Engineer: How does a small protein grip a surface where greasy side chains lie among charged ones? That is the problem posed by this GrdX family protein from an uncultured Gemella species.

The target, possibly a single domain, is: MKLITNNPRFLKENFRDIEVEYHEVEYLDILKKVRDYVHENWEVVTHPLYGSVKPNETIYRSVVIRKNTELDVASINLISEAVGTFEKFRKNKEVPQWTDRVKDDFSVIDHDLLLNAIKRIL

Our starting minibinder is: HPGRVYRYRLRIYEIKGGKEEKIVRDFKLEIPPEIFFDIVVDILMDILGSYNEEVLKKFEGEKTREFTRRREEDGAIYIIRLERLN

Predicted structure:
Amino acid sequence: MKLITNNPRFLKENFRDIEVEYHEVEYLDILKKVRDYVHENWEVVTHPLYGSVKPNETIYRSVVIRKNTELDVASINLISEAVGTFEKFRKNKEVPQWTDRVKDDFSVIDHDLLLNAIKRIL
Amino acid sequence: HPGRVYRYRLRIYEIKGGKEEKIVRDFKLEIPPEIFFDIVVDILMDILGSYNEEVLKKFEGEKTREFTRRREEDGAIYIIRLERLN
Repeated sequence: MKLITNNPRFLKENFRDIEVEYHEVEYLDILKKVRDYVHENWEVVTHPLYGSVKPNETIYRSVVIRKNTELDVASINLISEAVGTFEKFRKNKEVPQWTDRVKDDFSVIDHDLLLNAIKRIL
Repeated sequence: HPGRVYRYRLRIYEIKGGKEEKIVRDFKLEIPPEIFFDIVVDILMDILGSYNEEVLKKFEGEKTREFTRRREEDGAIYIIRLERLN
């Protein structure tokens, strides 16, 4: 499995069966990378828009994916809807100019939620 | 424009098997109220698989809120303390 993330807090993690793929990119770029993987027969394991913090609020996104032997239609639908939802939220509202402290807090919460989701998977 | 940023603390304690309470989450967050309560919901869904409507209510005059939940599957007790520090 892979964790596709722009959250640098995962760089210190060493998961047994999950490779951390870190990119210093925007939230939407993470979703697009996941979409490319899904079209190469990967399935989405964690929801691309997990959590209650909205795409126009946080700058961090992390998605667990797993290699499959065939195209996963459910994953295609999930990632397509996630990109569309992201664009809808960002069309009408820019991400606030958060302080570094607020950004750091978002990275802490993203890390905690995904770390615990990964523990339930493994 | 984001709402006003407040300083919050979310603490969650676990009491399991009659043992002393153990802190399992301790976050200090500087964020708008709506986002703080959305985060609280996410953490409760992670730990308990559910949340109560009281979590959706913003503070009105109080700066501390505490509630207790029992997890059915193992009987563990969770004490959830929300604080607005300013």

Analyst: It has to bury the greasy patches without leaving charges stranded away from water. All structures and binding effects here are a model's plausible guesses, not measurements.

Engineer: The binder's L29, on its second strand, rests against target D105 and I109. Would L29E be preferred for engaging the target?

Analyst: No, the starting design is predicted to bind far better. The candidate finds no reliable placement, probably because glutamate removes cover from I109 and puts negative charge beside D105.

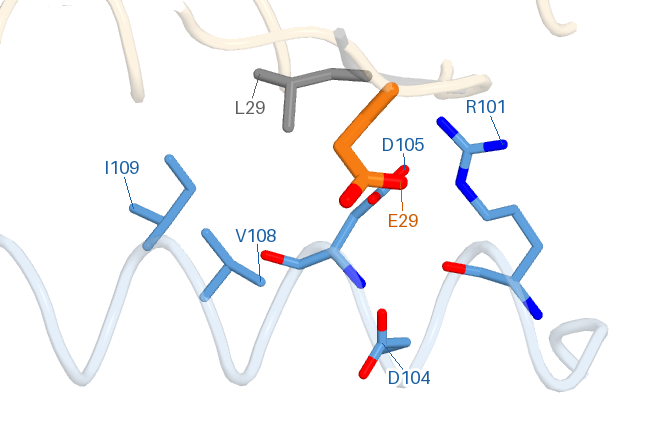
L29E overlaid on the earlier pose near target D105 and I109, with the old side chain gray, the new one orange and target residues blue. In every panel, a dashed line is a polar contact in that particular model; only those that persist from model to model count as bonds in the text.

Engineer: On that strand, F27 covers target V108, I109 and D112, while E34 in the first helix grazes target K54. Does F27E+E34Y hurt binding?

Analyst: Yes, the predicted loss is large. The binder shifts pose, with E27 pairing with target K93 and Y34 meeting D105. Losing the ring's hydrophobic cover is a plausible cause, though the replacements aren't separated.

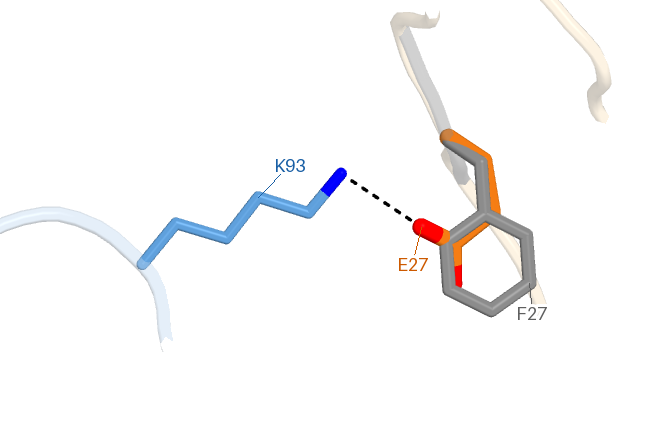
F27E beside target K93, with the designs superimposed.

Engineer: Binder R25, also on the second strand, forms a salt bridge with target D112. What's R25I likely to do?

Analyst: Likely diminish binding greatly. No dependable pose emerges. Isoleucine offers that aspartate neither charge nor hydrogen bonds, which may explain it.

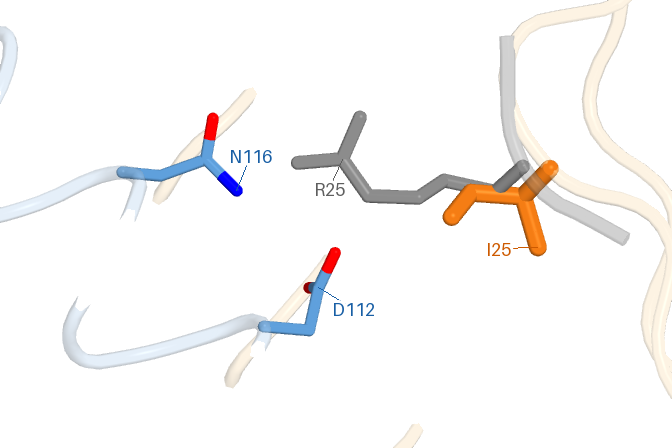
R25I overlaid on the earlier pose near target D112 and N116.

Engineer: P32, in the binder loop before the first helix, leans on target W98. Does P32Q help or hurt?

Analyst: It hurts, by prediction. Glutamine still reaches W98, but binder K28 loses its backbone hydrogen bond to target R101, and binder I39 leaves target V53. Proline's rigidity may keep strand and helix aligned.

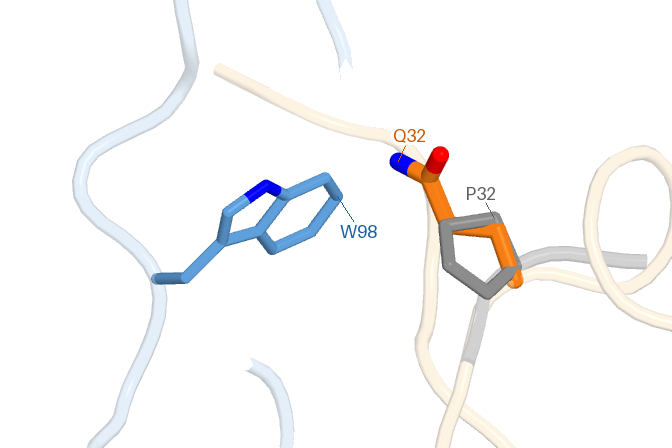
P32Q beside target W98.

Engineer: Back to binder E34 and its glancing contact with target K54. Would E34L improve our hit?

Analyst: No, the model calls it a lateral change. Leucine makes no lasting target contact, so the position seems peripheral. We keep the starting design.

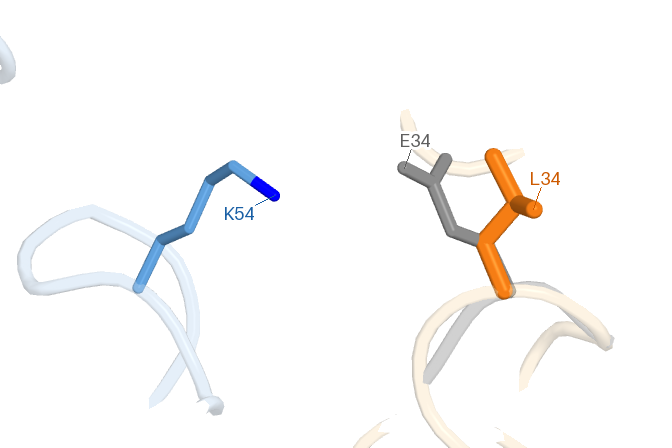
E34L near target K54.

Engineer: Binder Y6 and R65, on the first and third strands, have no steady target partners. Any penalty from Y6K+R65Y?

Analyst: None; it's a predicted bonus, making this the best design so far. Neither new residue engages the target, though binder D38 picks up target V53 as I39 releases it. The contacts don't explain the gain.

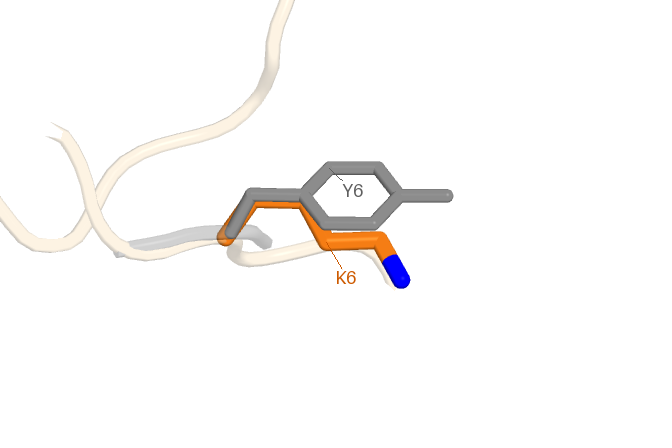
Y6K, with no target residue close enough to draw.

Engineer: I31, ending the binder's second strand, only brushes target V102 and D105. Would I31F be preferred over the best design so far?

Analyst: Yes, it's predicted to bind better, and we carry it forward. Phenylalanine settles against V102, D105 and F106, apparently filling space isoleucine leaves open. Binder V5 also gains target V102, although binder P2 and I43 lose hold of target P96 and L113, respectively.

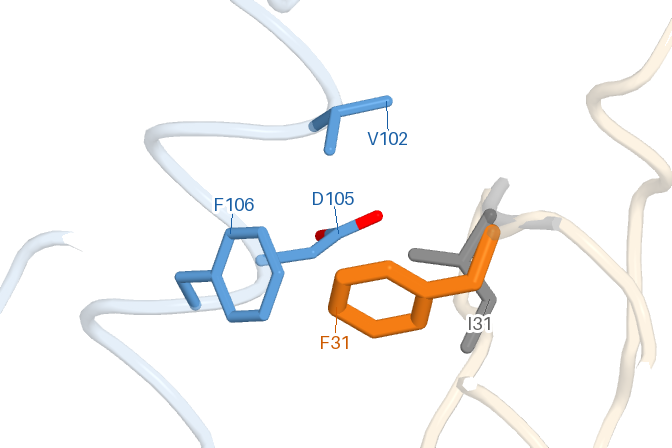
I31F among target V102, D105 and F106.

Engineer: Binder F31 now fills that spot, F27 covers target V108, I109 and D112, and K28 starts out with a backbone bond to target R101. Does F27V+K28I+F31N hurt?

Analyst: Yes, predicted binding falls sharply, with no trustworthy pose. Stripping both rings probably removes too much hydrophobic surface, but no single replacement can be blamed.

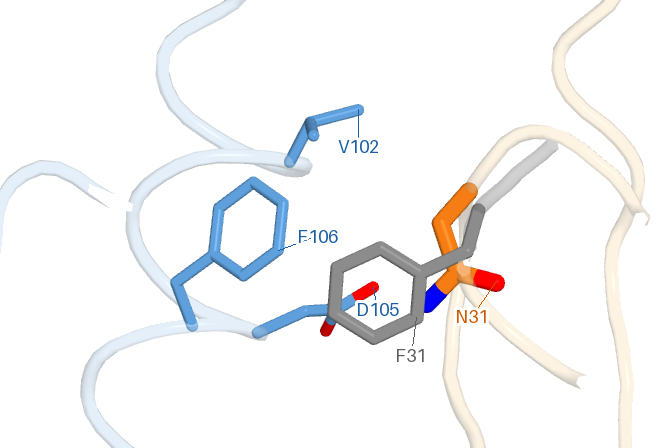
F31N with target V102, D105 and F106.

Engineer: Binder R25 pairs with target D112, and helix residue I43 skims target I109, D112 and L113. What's R25Q+I43M likely to do?

Analyst: Likely diminish binding. Q25 hydrogen-bonds to D112 without the salt bridge, M43 only skims I109 and D112, and binder D38 loses target V53. Together with R25I, this suggests the positive charge matters, though methionine may contribute.

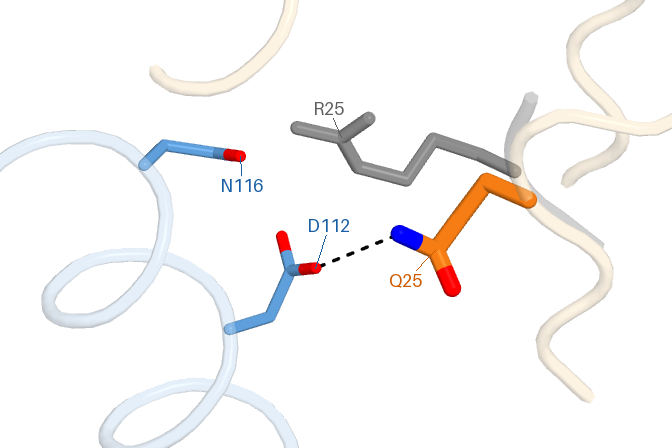
R25Q near target D112 and N116.

Engineer: In the binder's first helix, I35 nestles among target V53, E57, W98 and F106, and I39 touches target I109. Does I35A+I39E help or hurt?

Analyst: It hurts badly in the prediction, which yields no settled pose. Alanine would leave a cavity and glutamate would press charge against a greasy residue; either could be responsible.

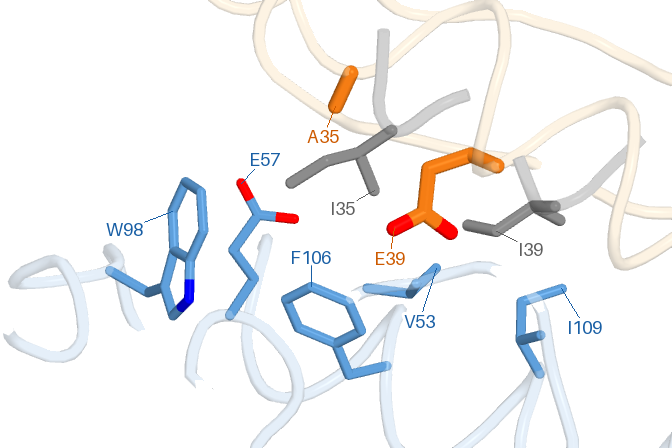
I35A+I39E overlaid on the earlier pose near target V53, E57, W98, F106 and I109.

Engineer: Binder loop residue V5 touches target V102, helix residue D46 pairs with target R120, and R81 on the fourth strand has no steady partner. Would V5L+D46S+R81I improve our hit?

Analyst: Yes, a predicted improvement, and all three join the best design so far. L5 keeps V102, I81 stays clear, and S46 makes backbone hydrogen bonds with target N116 and R120, plus another hydrogen bond to N116. Binder I43 regains target L113, while binder E30 loses its salt bridge to target R101 and binder R71 approaches the like-charged R120. Compact serine may let the helix sit closer, but the credit can't be divided.

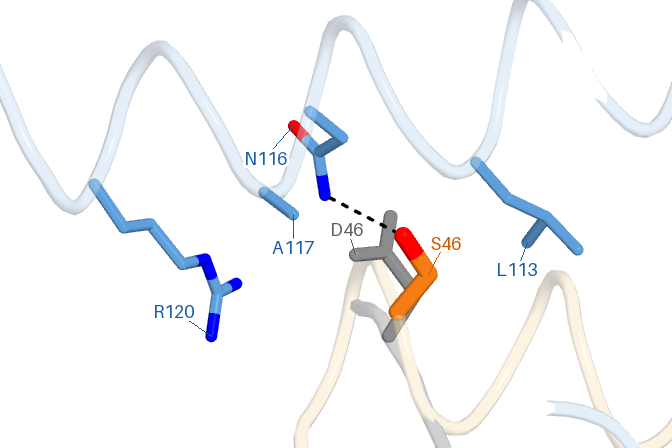
D46S near target L113, N116, A117 and R120.

Engineer: Binder V24, on the second strand, has no steady partner, F31 meets target V102, D105 and F106, and S46 bonds to target N116 and R120. Any penalty from V24I+F31I+S46D?

Analyst: Yes, a large predicted penalty. I24 stays unengaged, and I31 only grazes V102 and D105. D46 restores the R120 salt bridge and hydrogen-bonds to target Y50, but gives up N116. The poorer fit at 31 probably contributes, given the I31F result.

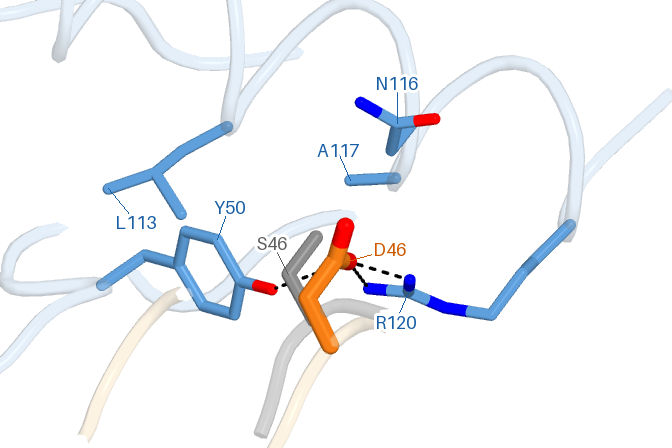
S46D near target Y50, N116 and R120.

Engineer: Binder F27 covers target V108, I109 and D112, and F31 covers V102, D105 and F106. Would F27V+F31W be preferred?

Analyst: No, the best design so far is predicted to bind far better. The candidate has no convincing placement. Valine may be too small or tryptophan too bulky; their effects are entangled.

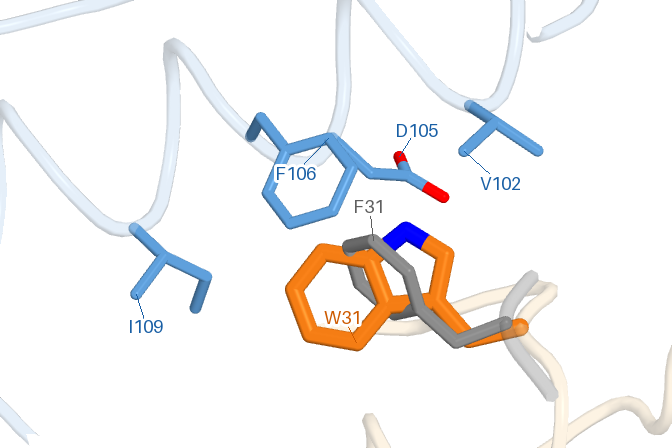
F31W with target V102, D105, F106 and I109.

Engineer: Binder I35 sits among target V53, E57, W98 and F106. Does I35M alone hurt?

Analyst: Yes, heavily, according to the model. Methionine keeps the others but misses V53, which binder D38 also loses, and binder I43 slips off target L113. Isoleucine's branched shape seems to seat the helix better than a flexible chain does.

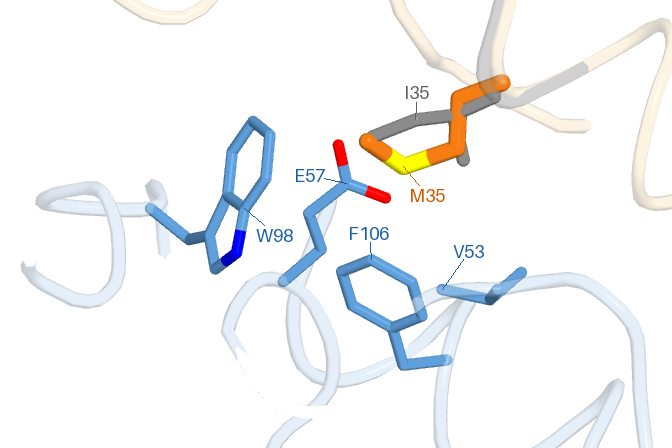
I35M among target V53, E57, W98 and F106.

Engineer: What's F27N likely to do, given that the binder's ring spans target V108, I109 and D112?

Analyst: Likely diminish binding greatly. Asparagine merely brushes V108 and D112 and misses I109, while binder I43 loses target L113. This isolates position 27 and suggests it needs a broad nonpolar face, consistent with the glutamate and valine candidates.

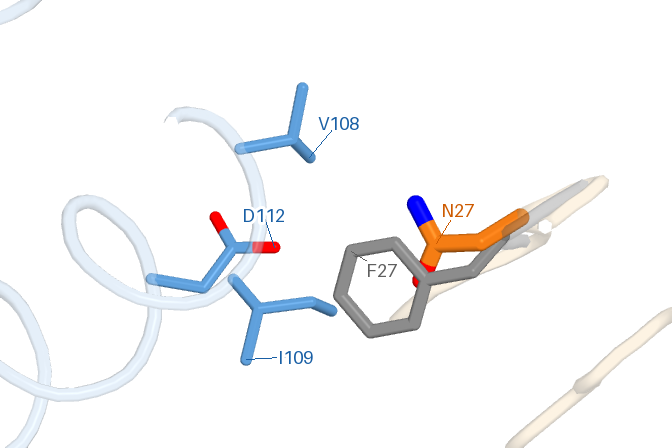
F27N near target V108, I109 and D112.

Engineer: Binder F31 and I35 share target F106, with F31 also touching V102 and D105, and I35 touching V53, E57 and W98. Does F31Y+I35V help or hurt?

Analyst: It's predicted to hurt a great deal. Y31 keeps the ring's contacts and hydrogen-bonds to F106's backbone, but V35 loses V53 and W98, and binder E30 no longer lies against target R101. New contacts from binder D38, V41 and D42 to the target loop spanning S52 to K54 don't compensate. Valine may underfill the pocket, though tyrosine's part is unresolved.

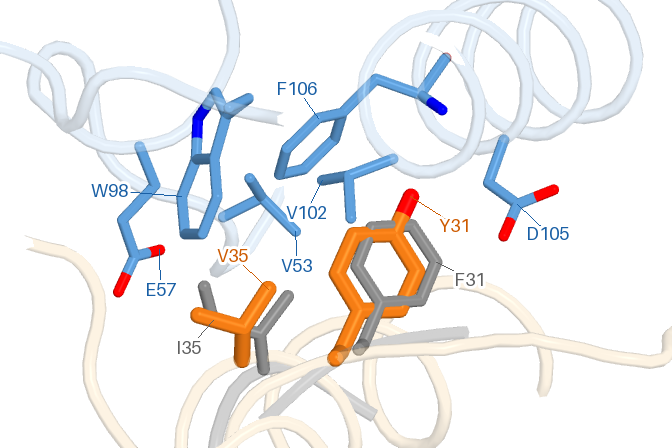
F31Y+I35V among target V53, E57, W98, V102, D105 and F106.

Engineer: Which design comes out best overall?

Analyst: The one carrying V5L+Y6K+I31F+D46S+R65Y+R81I. It is predicted to bind far better than the start, with a confidently modelled interface.

Its sequence is: HPGRLKRYRLRIYEIKGGKEEKIVRDFKLEFPPEIFFDIVVDILMSILGSYNEEVLKKFEGEKTYEFTRRREEDGAIYIIILERLN

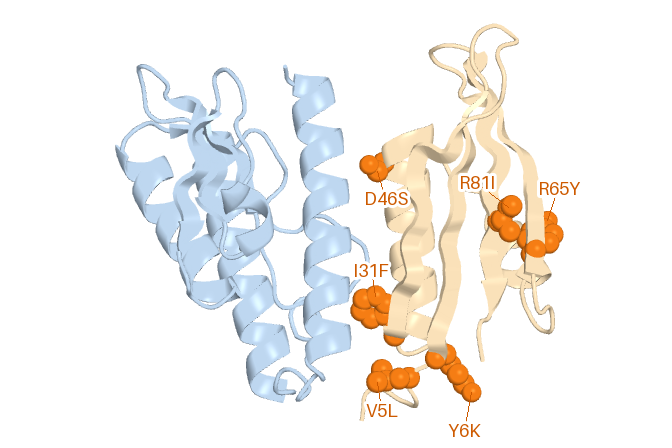
The final complex, with the target pale blue, the binder pale orange and side chains that differ from the start as orange spheres.

Engineer: So what does this target want from a binder?

Analyst: The predictions favor a hydrophobic strand and helix covering the target's greasy residues. On the binder, that means phenylalanine at 27 over target V108 and I109, leucine at 29 beside I109, phenylalanine at 31 against V102 and F106, and isoleucine at 35 reaching V53 and W98. Proline at 32 suits the turn beside W98.

Around that core, they favor binder arginine at 25 opposite target D112. Serine at 46 near target N116 and R120 looks useful, though it never changes alone, and binder D42 holds target S52 in the model but goes untested.

They argue against putting charged or small polar residues in the core, removing the charge at 25, or altering the shape at 35, where even methionine fares badly. Extra hydrogen bonds and salt bridges don't appear to repay lost hydrophobic fit.